The target was a NifU-like protein from an unclassified Verrucomicrobiota bacterium, possibly a single domain of it.

Target sequence: MELDELYQDLILDHFKHPRHRQELSDGEVLVDEENPTCGDHIRLTARVENGRIQDVRYDGKGCAISTASASMMAERLIGMPVAEARKLIGEFIGLIRGEKESAPADFGDLAALEGVKQYPMRVKCATMAWHAAEKALGKLGV

Starting minibinder: GPPDHFLQMSDFDKLKGMSKAELEAAQAEKQKEQAEHLKYAKNPLYARQVDLYDVMLVIIHAKIKAQ

Here is the predicted structure of the unmutated complex.
């Protein structure tokens, strides 16, 4: 399969079948983020054990871009060391804000969302879930 | 009058197999179609269409960069 065909299939699949969009975990740190420009919102819980993200769950209301981005975020971060996750979150947000010329080689599926930077009204849609994850890690003290 | 062409999920399949030149032409076409739908975006039907065009344009961008 060509790489461009894979990216298309992945974006559409994440939009149609969001990963880890499910009932939030009781007793874990809860984050609530909103995008005031479009009314999108996300609630997120996370659990960290032994310096690694063990669980990320979220629910909320989102546009197609925010839905795909949240799904990719959760799938990528689960299992990741926290230090690596914090770096990735900052790099992704920087890419979507146009602070980088192109996605790093190790972005994998996330590189497919680079084009969002050309649509200012959708930038916050794509970054909302990543800000929620960053805040959750901050609340966990990690 | 309002556009009567509505983007559907099956329209995404038409992007498969396109060359870079075809993708660039599709990009220009979809930008133009989105601009027409945007004129009516106070109506939720057209607002949803604009959202779908954004997704398609993001995908086209990714496909062009991958080639």
């Amino acid at each position: 399969m060509e790489l461009d065909e894979l990216y298309q299939d992945l974006i559409l699949d994440h939009f149609k079948h969001p990963r880890h969009r499910q009932e939030l975990s009781d007793g874990e740190v809860l984050v609530d983020e909103e995008n005031p420009t479009c009314g999108d919102h996300i609630r997120l819980t996370a659990r960290v054990e032994n310096g690694r993200i063990q669980d990320v769950r979220y629910d909320g209301k989102g546009c197609a871009i925010s839905t795909a981005s949240a799904s990719m975020m959760a799938e990528r971060l689960i299992g990741m060391p926290v230090a690596e996750a914090r770096k990735l979150i900052g790099e992704f947000i920087g890419l979507i804000r146009g602070e980088k010329e192109s996605a790093p080689a190790d972005f994998g599926d996330l590189a497919a969302l680079e084009g969002v930077k050309q649509y200012p009204m959708r930038v916050k849609c794509a970054t909302m879930a990543w800000h929620a994850a960053e805040k959750a890690l901050g609340k966990l003290g990690v | 009058g309002p556009p009567d062409h509505f983007l559907q999920m099956s329209d995404f399949d038409k992007l498969k197999g396109m060359s870079k030149a075809e993708l660039e032409a599709a990009q220009a076409e979809k930008q133009k179609e989105q601009a027409e739908h945007l004129k009516y975006a106070k109506n939720p039907l057209y607002a949803r269409q604009v959202d779908l065009y954004d997704v398609m344009l993001v995908i086209i961008h990714a496909k062009i960069k991958a080639q």

Every structure and binding outcome below came from computation, and nothing was measured experimentally.

## Mutant 1: p.Leu15His + p.Ala66Asp

In the binder, Leu15 in helix 1 lay against target Gln8, and Ala66 in helix 3 against target Leu3 and Asp4. Applied to the starting design, the first parent sequence, p.Leu15His + p.Ala66Asp was predicted to disfavor binding and was dropped. No reliable bound structure emerged. Asp66 may have been repelled by target Asp4, but the histidine could also have been responsible.

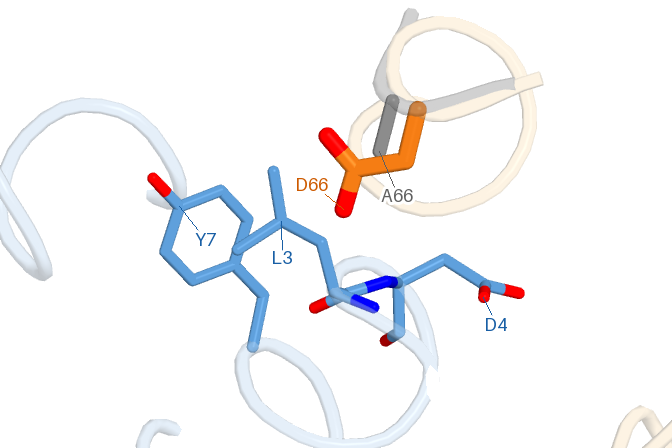
The p.Ala66Asp mutation, overlaid on the parent's pose near target Leu3, Asp4 and Tyr7, with the old side chain gray, the new one orange and target residues blue. Here and below, any dashes link polar atoms that lie close in one sampled model; only those that persist from model to model count as bonds in the text.

## Mutant 2: p.Lys16Arg

Binder Lys16, in the loop after helix 1, touched target Glu5 and Gln8 and formed a salt bridge with Asp9. The p.Lys16Arg mutant far outperformed the parent sequence in the prediction and replaced it. Arg16 kept those contacts and added a salt bridge to target Glu5, although binder Val58 lost touch with target Leu113. Arginine's broad guanidinium group probably spanned the neighboring carboxylates better than lysine's amine.

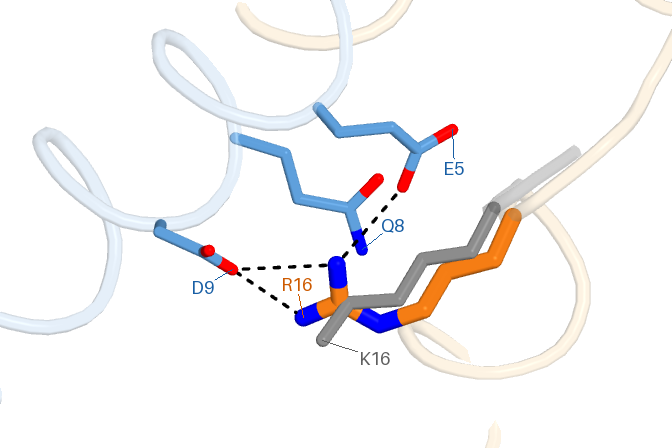
The p.Lys16Arg mutation beside target Glu5, Gln8 and Asp9.

## Mutant 3: p.Leu15Val

Binder Leu15 now only grazed target Gln8. When p.Leu15Val was put into the binder, predicted affinity fell, so leucine stayed. Valine grazed the same residue, leaving the loss unexplained by contacts. Its shorter, β-branched side chain may have supported the binder's own helix less well.

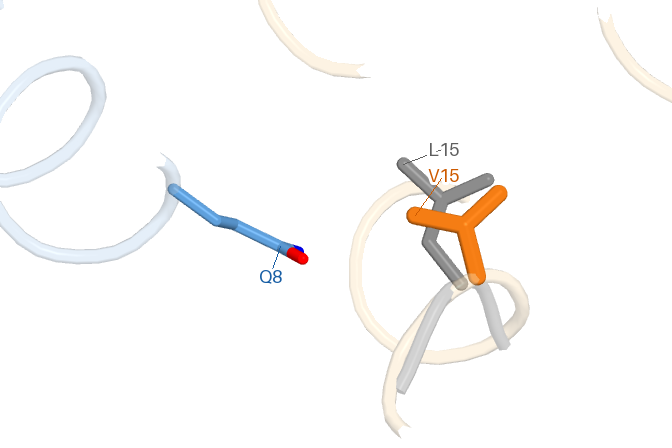
The p.Leu15Val mutation beside target Gln8.

## Mutant 4: p.Lys63Phe

Binder Lys63, in helix 3, formed salt bridges with target Asp4 and Glu5 and a hydrogen bond with Gln8. If tested, p.Lys63Phe would be expected to come out far behind the parent sequence, and it was discarded. The mutant could not be placed on the target with confidence. A phenyl ring offers neither charge nor a hydrogen-bond donor, which probably left this acidic patch without a partner.

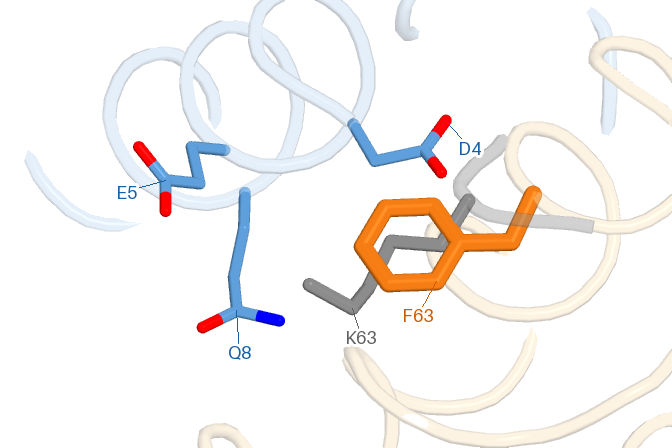
The p.Lys63Phe mutation beside target Asp4, Glu5 and Gln8.

## Mutant 5: p.Val58Ile

Binder Val58, midway along helix 3, rested on target Val116 and Tyr119. The short version for p.Val58Ile was likely no change in predicted binding, so valine stayed. Ile58 also reached target Ile65 and Arg122, but the binder shifted. Its Asp13 gained a salt bridge to target Lys16, while its Phe12 and Gly17 lost backbone hydrogen bonds to target Gln8 and Glu5. Gains and losses apparently cancelled.

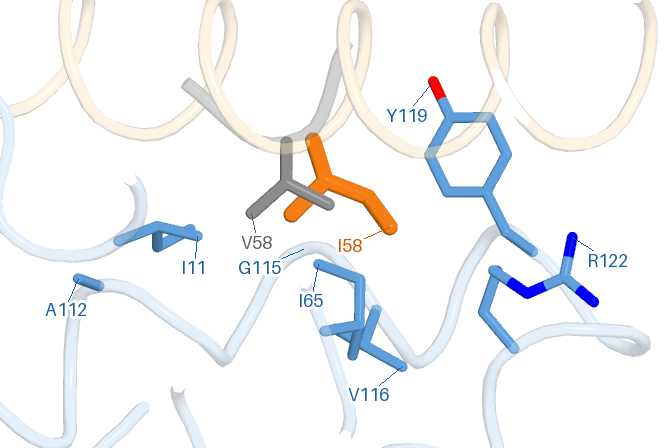
The p.Val58Ile mutation among target Ile65, Val116, Tyr119 and Arg122.

## Mutant 6: p.Gln31Glu

Binder Gln31, in helix 2, made only glancing contact with target Tyr119. In the model, p.Gln31Glu favored binding, and the mutant became the parent sequence. Glu31 was just as peripheral, though binder Val58 regained target Leu113. The contacts did not clearly explain the gain, but a negative charge may have suited a region that includes target Arg122.

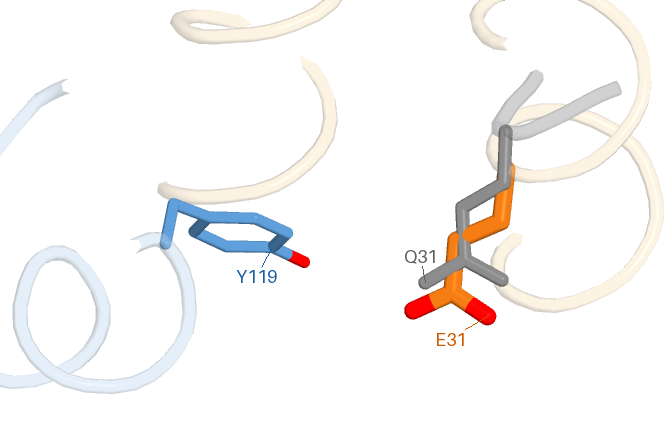
The p.Gln31Glu mutation beside target Tyr119.

## Mutant 7: p.Val55Leu

Binder Val55, in helix 3, touched target Ala64. With p.Val55Leu, the binder was predicted to outperform the parent sequence, and the mutation was carried forward. Leu55 retained Ala64 and extended to target Phe15, while binder Val58 again slipped off target Leu113. The longer side chain probably buried more nonpolar surface, and leucine also favors helices more than valine does.

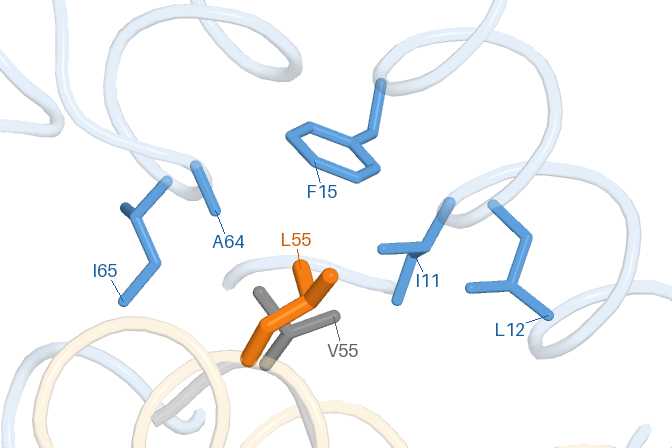
The p.Val55Leu mutation among target Ile11, Leu12, Phe15, Ala64 and Ile65.

## Mutant 8: p.Leu15Lys

Binder Leu15 brushed target Glu5 and Gln8. With p.Leu15Lys in the binder, computed affinity fell sharply, and the parent sequence stood. No dependable pose was found, even though an acidic target residue lay nearby. Since valine had also fared worse, and histidine had done so within a pair, leucine may have mattered mainly for the binder's own packing.

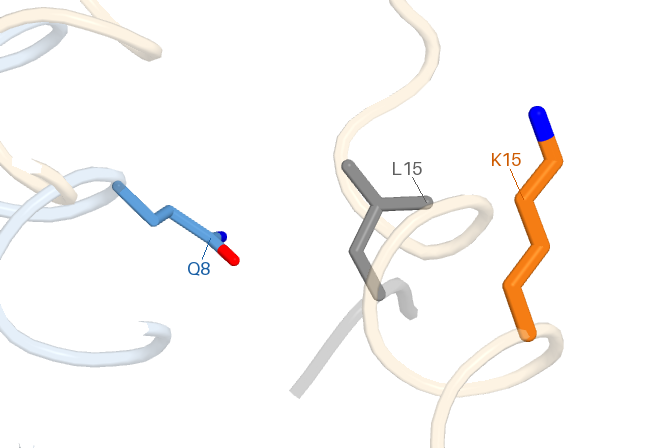
The p.Leu15Lys mutation, overlaid on the parent's pose near target Gln8.

## Mutant 9: p.Ile59Asn + p.Gln67Asp

Binder Ile59, in helix 3, sat against target Gln8, Ile11 and Leu12, while the terminal Gln67 hydrogen-bonded to target Asp4. The combination p.Ile59Asn + p.Gln67Asp was expected to finish far behind the parent sequence and was rejected. The bound arrangement became uncertain. Asparagine would put a polar amide on a hydrophobic patch, and aspartate would face a like charge, so either could have caused the loss.

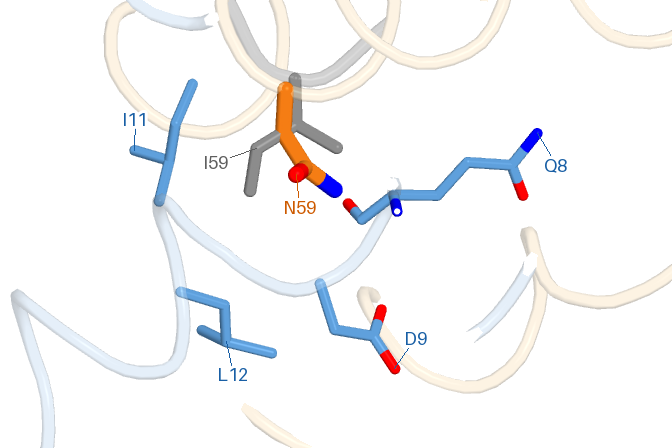
The p.Ile59Asn mutation beside target Gln8, Asp9, Ile11 and Leu12.

## Mutant 10: p.Phe12Tyr + p.Asp54Leu

Binder Phe12, in helix 1, touched target Leu12 and made a backbone hydrogen bond with Gln8. Binder Asp54, in helix 3, formed a salt bridge with target Arg122. In short, p.Phe12Tyr + p.Asp54Leu meant likely better binding by prediction, and both mutations entered the parent sequence.

Tyr12 kept phenylalanine's contacts, while Leu54 nestled against target Ile65, Tyr119 and Arg122. Binder Asp51 took over the salt bridge, giving up its hydrogen bond to the backbone of target Ala64. Binder Glu31 gained a hydrogen bond to target Tyr119, and binder Val58 traded that tyrosine for target Leu113. This rearrangement may have helped, but neither mutation could be credited alone.

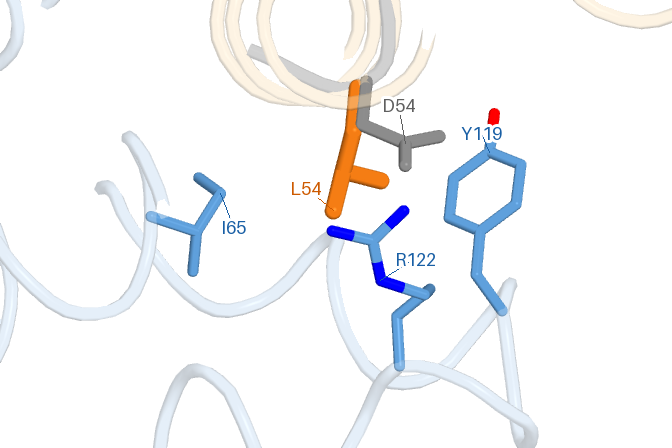
The p.Asp54Leu mutation beside target Ile65, Tyr119 and Arg122.

## Mutant 11: p.Tyr12Ser

Binder Tyr12 lay on target Leu12, with the backbone hydrogen bond to Gln8 in place. Applied to the parent sequence, p.Tyr12Ser disfavored modelled binding and was not kept. Serine preserved those contacts, and binder Leu55 even gained target Ile65, so contacts alone did not account for the decline. An aromatic ring probably covered more surface or braced the binder's fold.

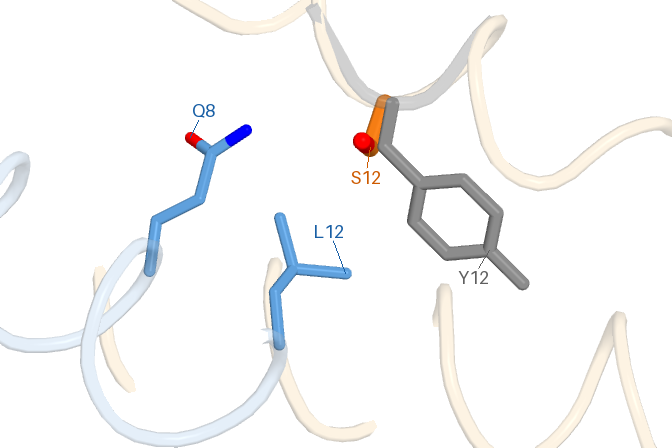
The p.Tyr12Ser mutation beside target Gln8 and Leu12.

## Mutant 12: p.Arg16Trp

Binder Arg16 formed salt bridges with target Glu5 and Asp9 and leaned on Gln8. The p.Arg16Trp mutant was computed to underperform the parent sequence by a wide margin and was set aside. Tryptophan merely touched target Glu5, and binder Lys63 also lost its salt bridge to that residue. Bulk apparently could not substitute for positive charge.

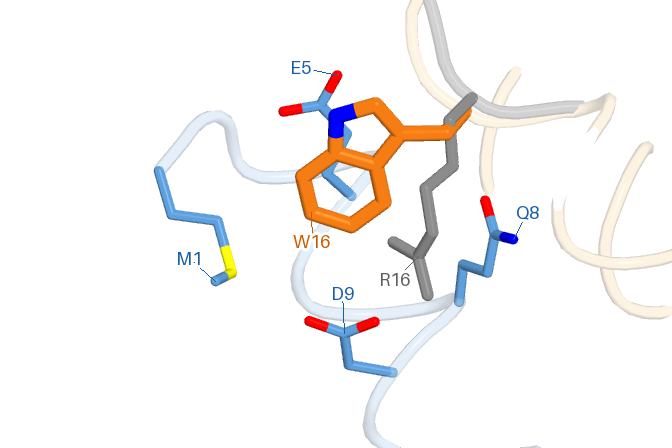
The p.Arg16Trp mutation near target Met1, Glu5, Gln8 and Asp9.

## Mutant 13: p.Leu54Tyr

Binder Leu54 contacted target Ile65, Tyr119 and Arg122. When p.Leu54Tyr was introduced, predicted affinity held, and leucine remained. Tyrosine kept Tyr119 and Arg122 but missed Ile65. Binder Asp51 exchanged its salt bridge with target Arg122 for its earlier hydrogen bond to the backbone of target Ala64, suggesting that the two arrangements were of similar value.

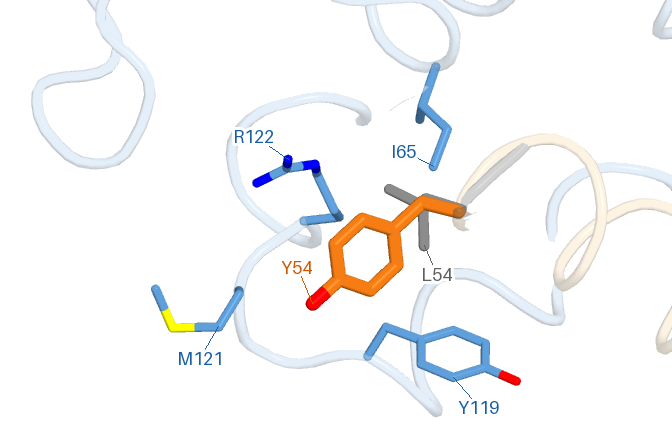
The p.Leu54Tyr mutation among target Ile65, Tyr119, Met121 and Arg122.

## Mutant 14: p.Leu54Gln

Binder Leu54 again started against target Ile65, Tyr119 and Arg122. On testing, p.Leu54Gln would be expected to come out level with the parent sequence, which was retained. Like tyrosine, glutamine touched Tyr119 and Arg122 and let binder Asp51 hydrogen-bond to target Ala64, while binder His61 lost contact with target Glu114. Aliphatic, aromatic and polar side chains all served, so position 54 apparently did not depend on hydrophobicity.

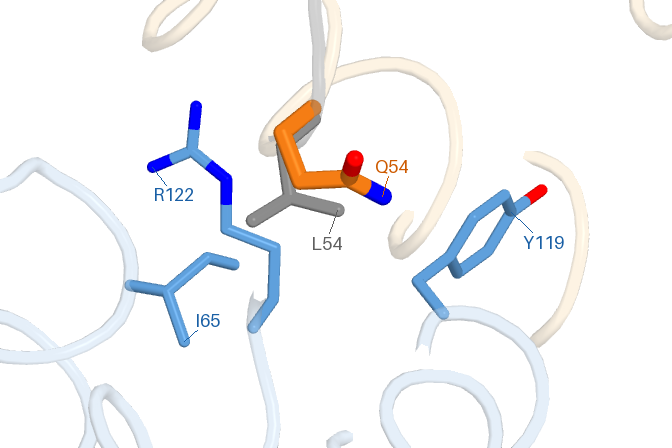
The p.Leu54Gln mutation beside target Ile65, Tyr119 and Arg122.

## Mutant 15: p.Lys63Val

Binder Lys63 paired with target Asp4 and Glu5 and hydrogen-bonded to Gln8. The brief forecast for p.Lys63Val was likely much worse binding, so lysine stayed. Valine touched only Asp4, and binder Arg16 and Gly17 both lost their hold on target Glu5. Lysine may therefore have positioned that glutamate for the binder's loop as well as engaging it directly.

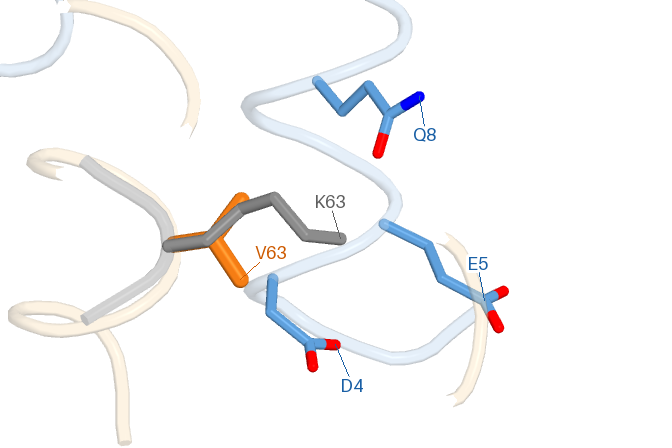
The p.Lys63Val mutation beside target Asp4, Glu5 and Gln8.

## Mutant 16: p.Lys63Thr

The same binder lysine linked target Asp4, Glu5 and Gln8. In the parent sequence, p.Lys63Thr was predicted to disfavor binding strongly and was not adopted. Threonine behaved like valine, touching only Asp4 while binder Arg16 and Gly17 released target Glu5. A hydroxyl was not enough, and together with phenylalanine and valine this pointed to a need for both reach and positive charge.

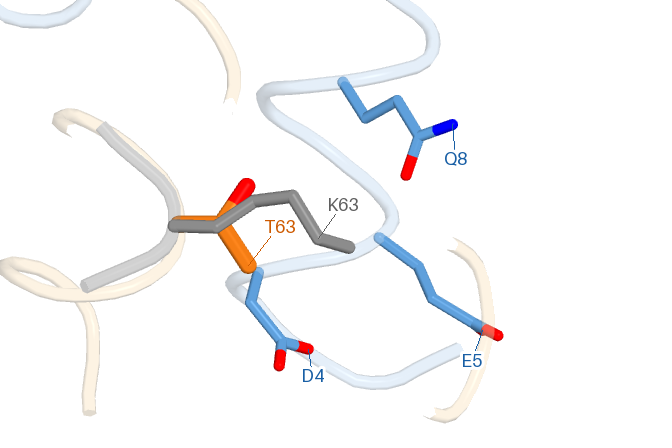
The p.Lys63Thr mutation beside target Asp4, Glu5 and Gln8.

## Mutant 17: p.Val58Asp

Binder Val58 now sat among target Ile65, Leu113 and Val116. Set against the parent sequence, p.Val58Asp greatly underperformed in the calculation and was abandoned. It yielded no trustworthy complex. Burying a carboxylate among aliphatic side chains strips away its water without supplying a partner, which probably explained why aspartate failed where isoleucine had been tolerated.

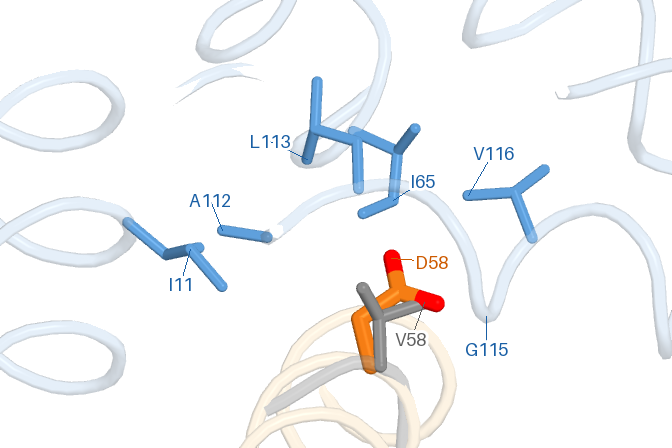
The p.Val58Asp mutation, overlaid on the parent's pose among target Ile65, Leu113 and Val116.

## Mutant 18: p.Arg16Glu + p.Lys65Tyr

Binder Arg16 bridged target Glu5 and Asp9, while binder Lys65, late in helix 3, formed a salt bridge with target Glu114. With p.Arg16Glu + p.Lys65Tyr, modelled affinity dropped steeply, and neither mutation was kept. Glu16 brought negative charge close to target Glu5 and Asp9, and Tyr65 found no stable partner. Repulsion at position 16 would fit the tryptophan result, although the two effects were not separated.

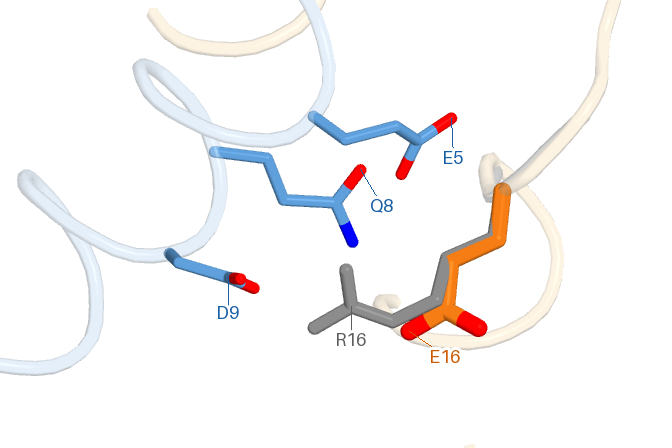
The p.Arg16Glu mutation beside target Glu5, Gln8 and Asp9.

## Mutant 19: p.Leu52Met + p.Lys65Asn

Binder Leu52, in helix 3, skimmed target Phe15 and Ala64, and binder Lys65 paired with target Glu114. The prediction placed p.Leu52Met + p.Lys65Asn level with the parent sequence, which stayed unchanged. Met52 settled against target Phe15, while Asn65 lost the salt bridge and scarcely reached Glu114. Either that bridge contributed little or methionine made up for it.

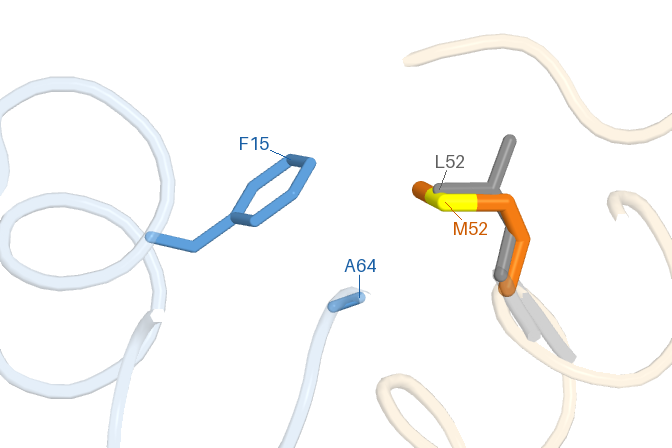
The p.Leu52Met mutation beside target Phe15 and Ala64.

## The final design and the target's preferences

The best design was mutant 10, carrying p.Phe12Tyr + p.Lys16Arg + p.Gln31Glu + p.Asp54Leu + p.Val55Leu. It was predicted to bind far better than the starting design, with a confidently modelled interface.

Final sequence: GPPDHFLQMSDYDKLRGMSKAELEAAQAEKEKEQAEHLKYAKNPLYARQVDLYLLMLVIIHAKIKAQ

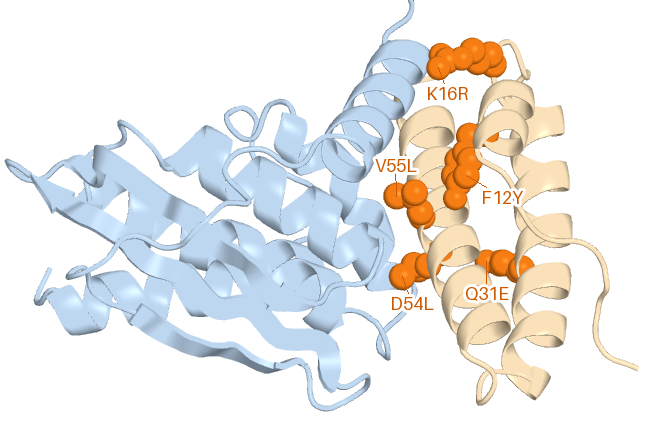
The whole final complex, with the target pale blue, the binder pale orange and side chains that differ from the start shown as orange spheres.

Above all, the predictions favored long, positively charged side chains facing target Asp4, Glu5 and Asp9, namely arginine at binder position 16 and lysine at 63. Next came nonpolar packing along helix 3, with Leu55 against target Phe15 and Ala64, and valine or isoleucine at 58 against target Ile65 and Val116. Binder Ile59 covered target Ile11 and Leu12, though it was only changed within a pair.

The predictions also preferred an aromatic residue at binder position 12, leucine at 15 and glutamate at 31. Position 54 accepted leucine, tyrosine or glutamine, and positions 52 and 65 tolerated a joint change. They argued against removing or reversing the charge at 16 or 63, burying a charge at 58, and replacing Leu15 or shrinking Tyr12 merely because their target contacts looked modest.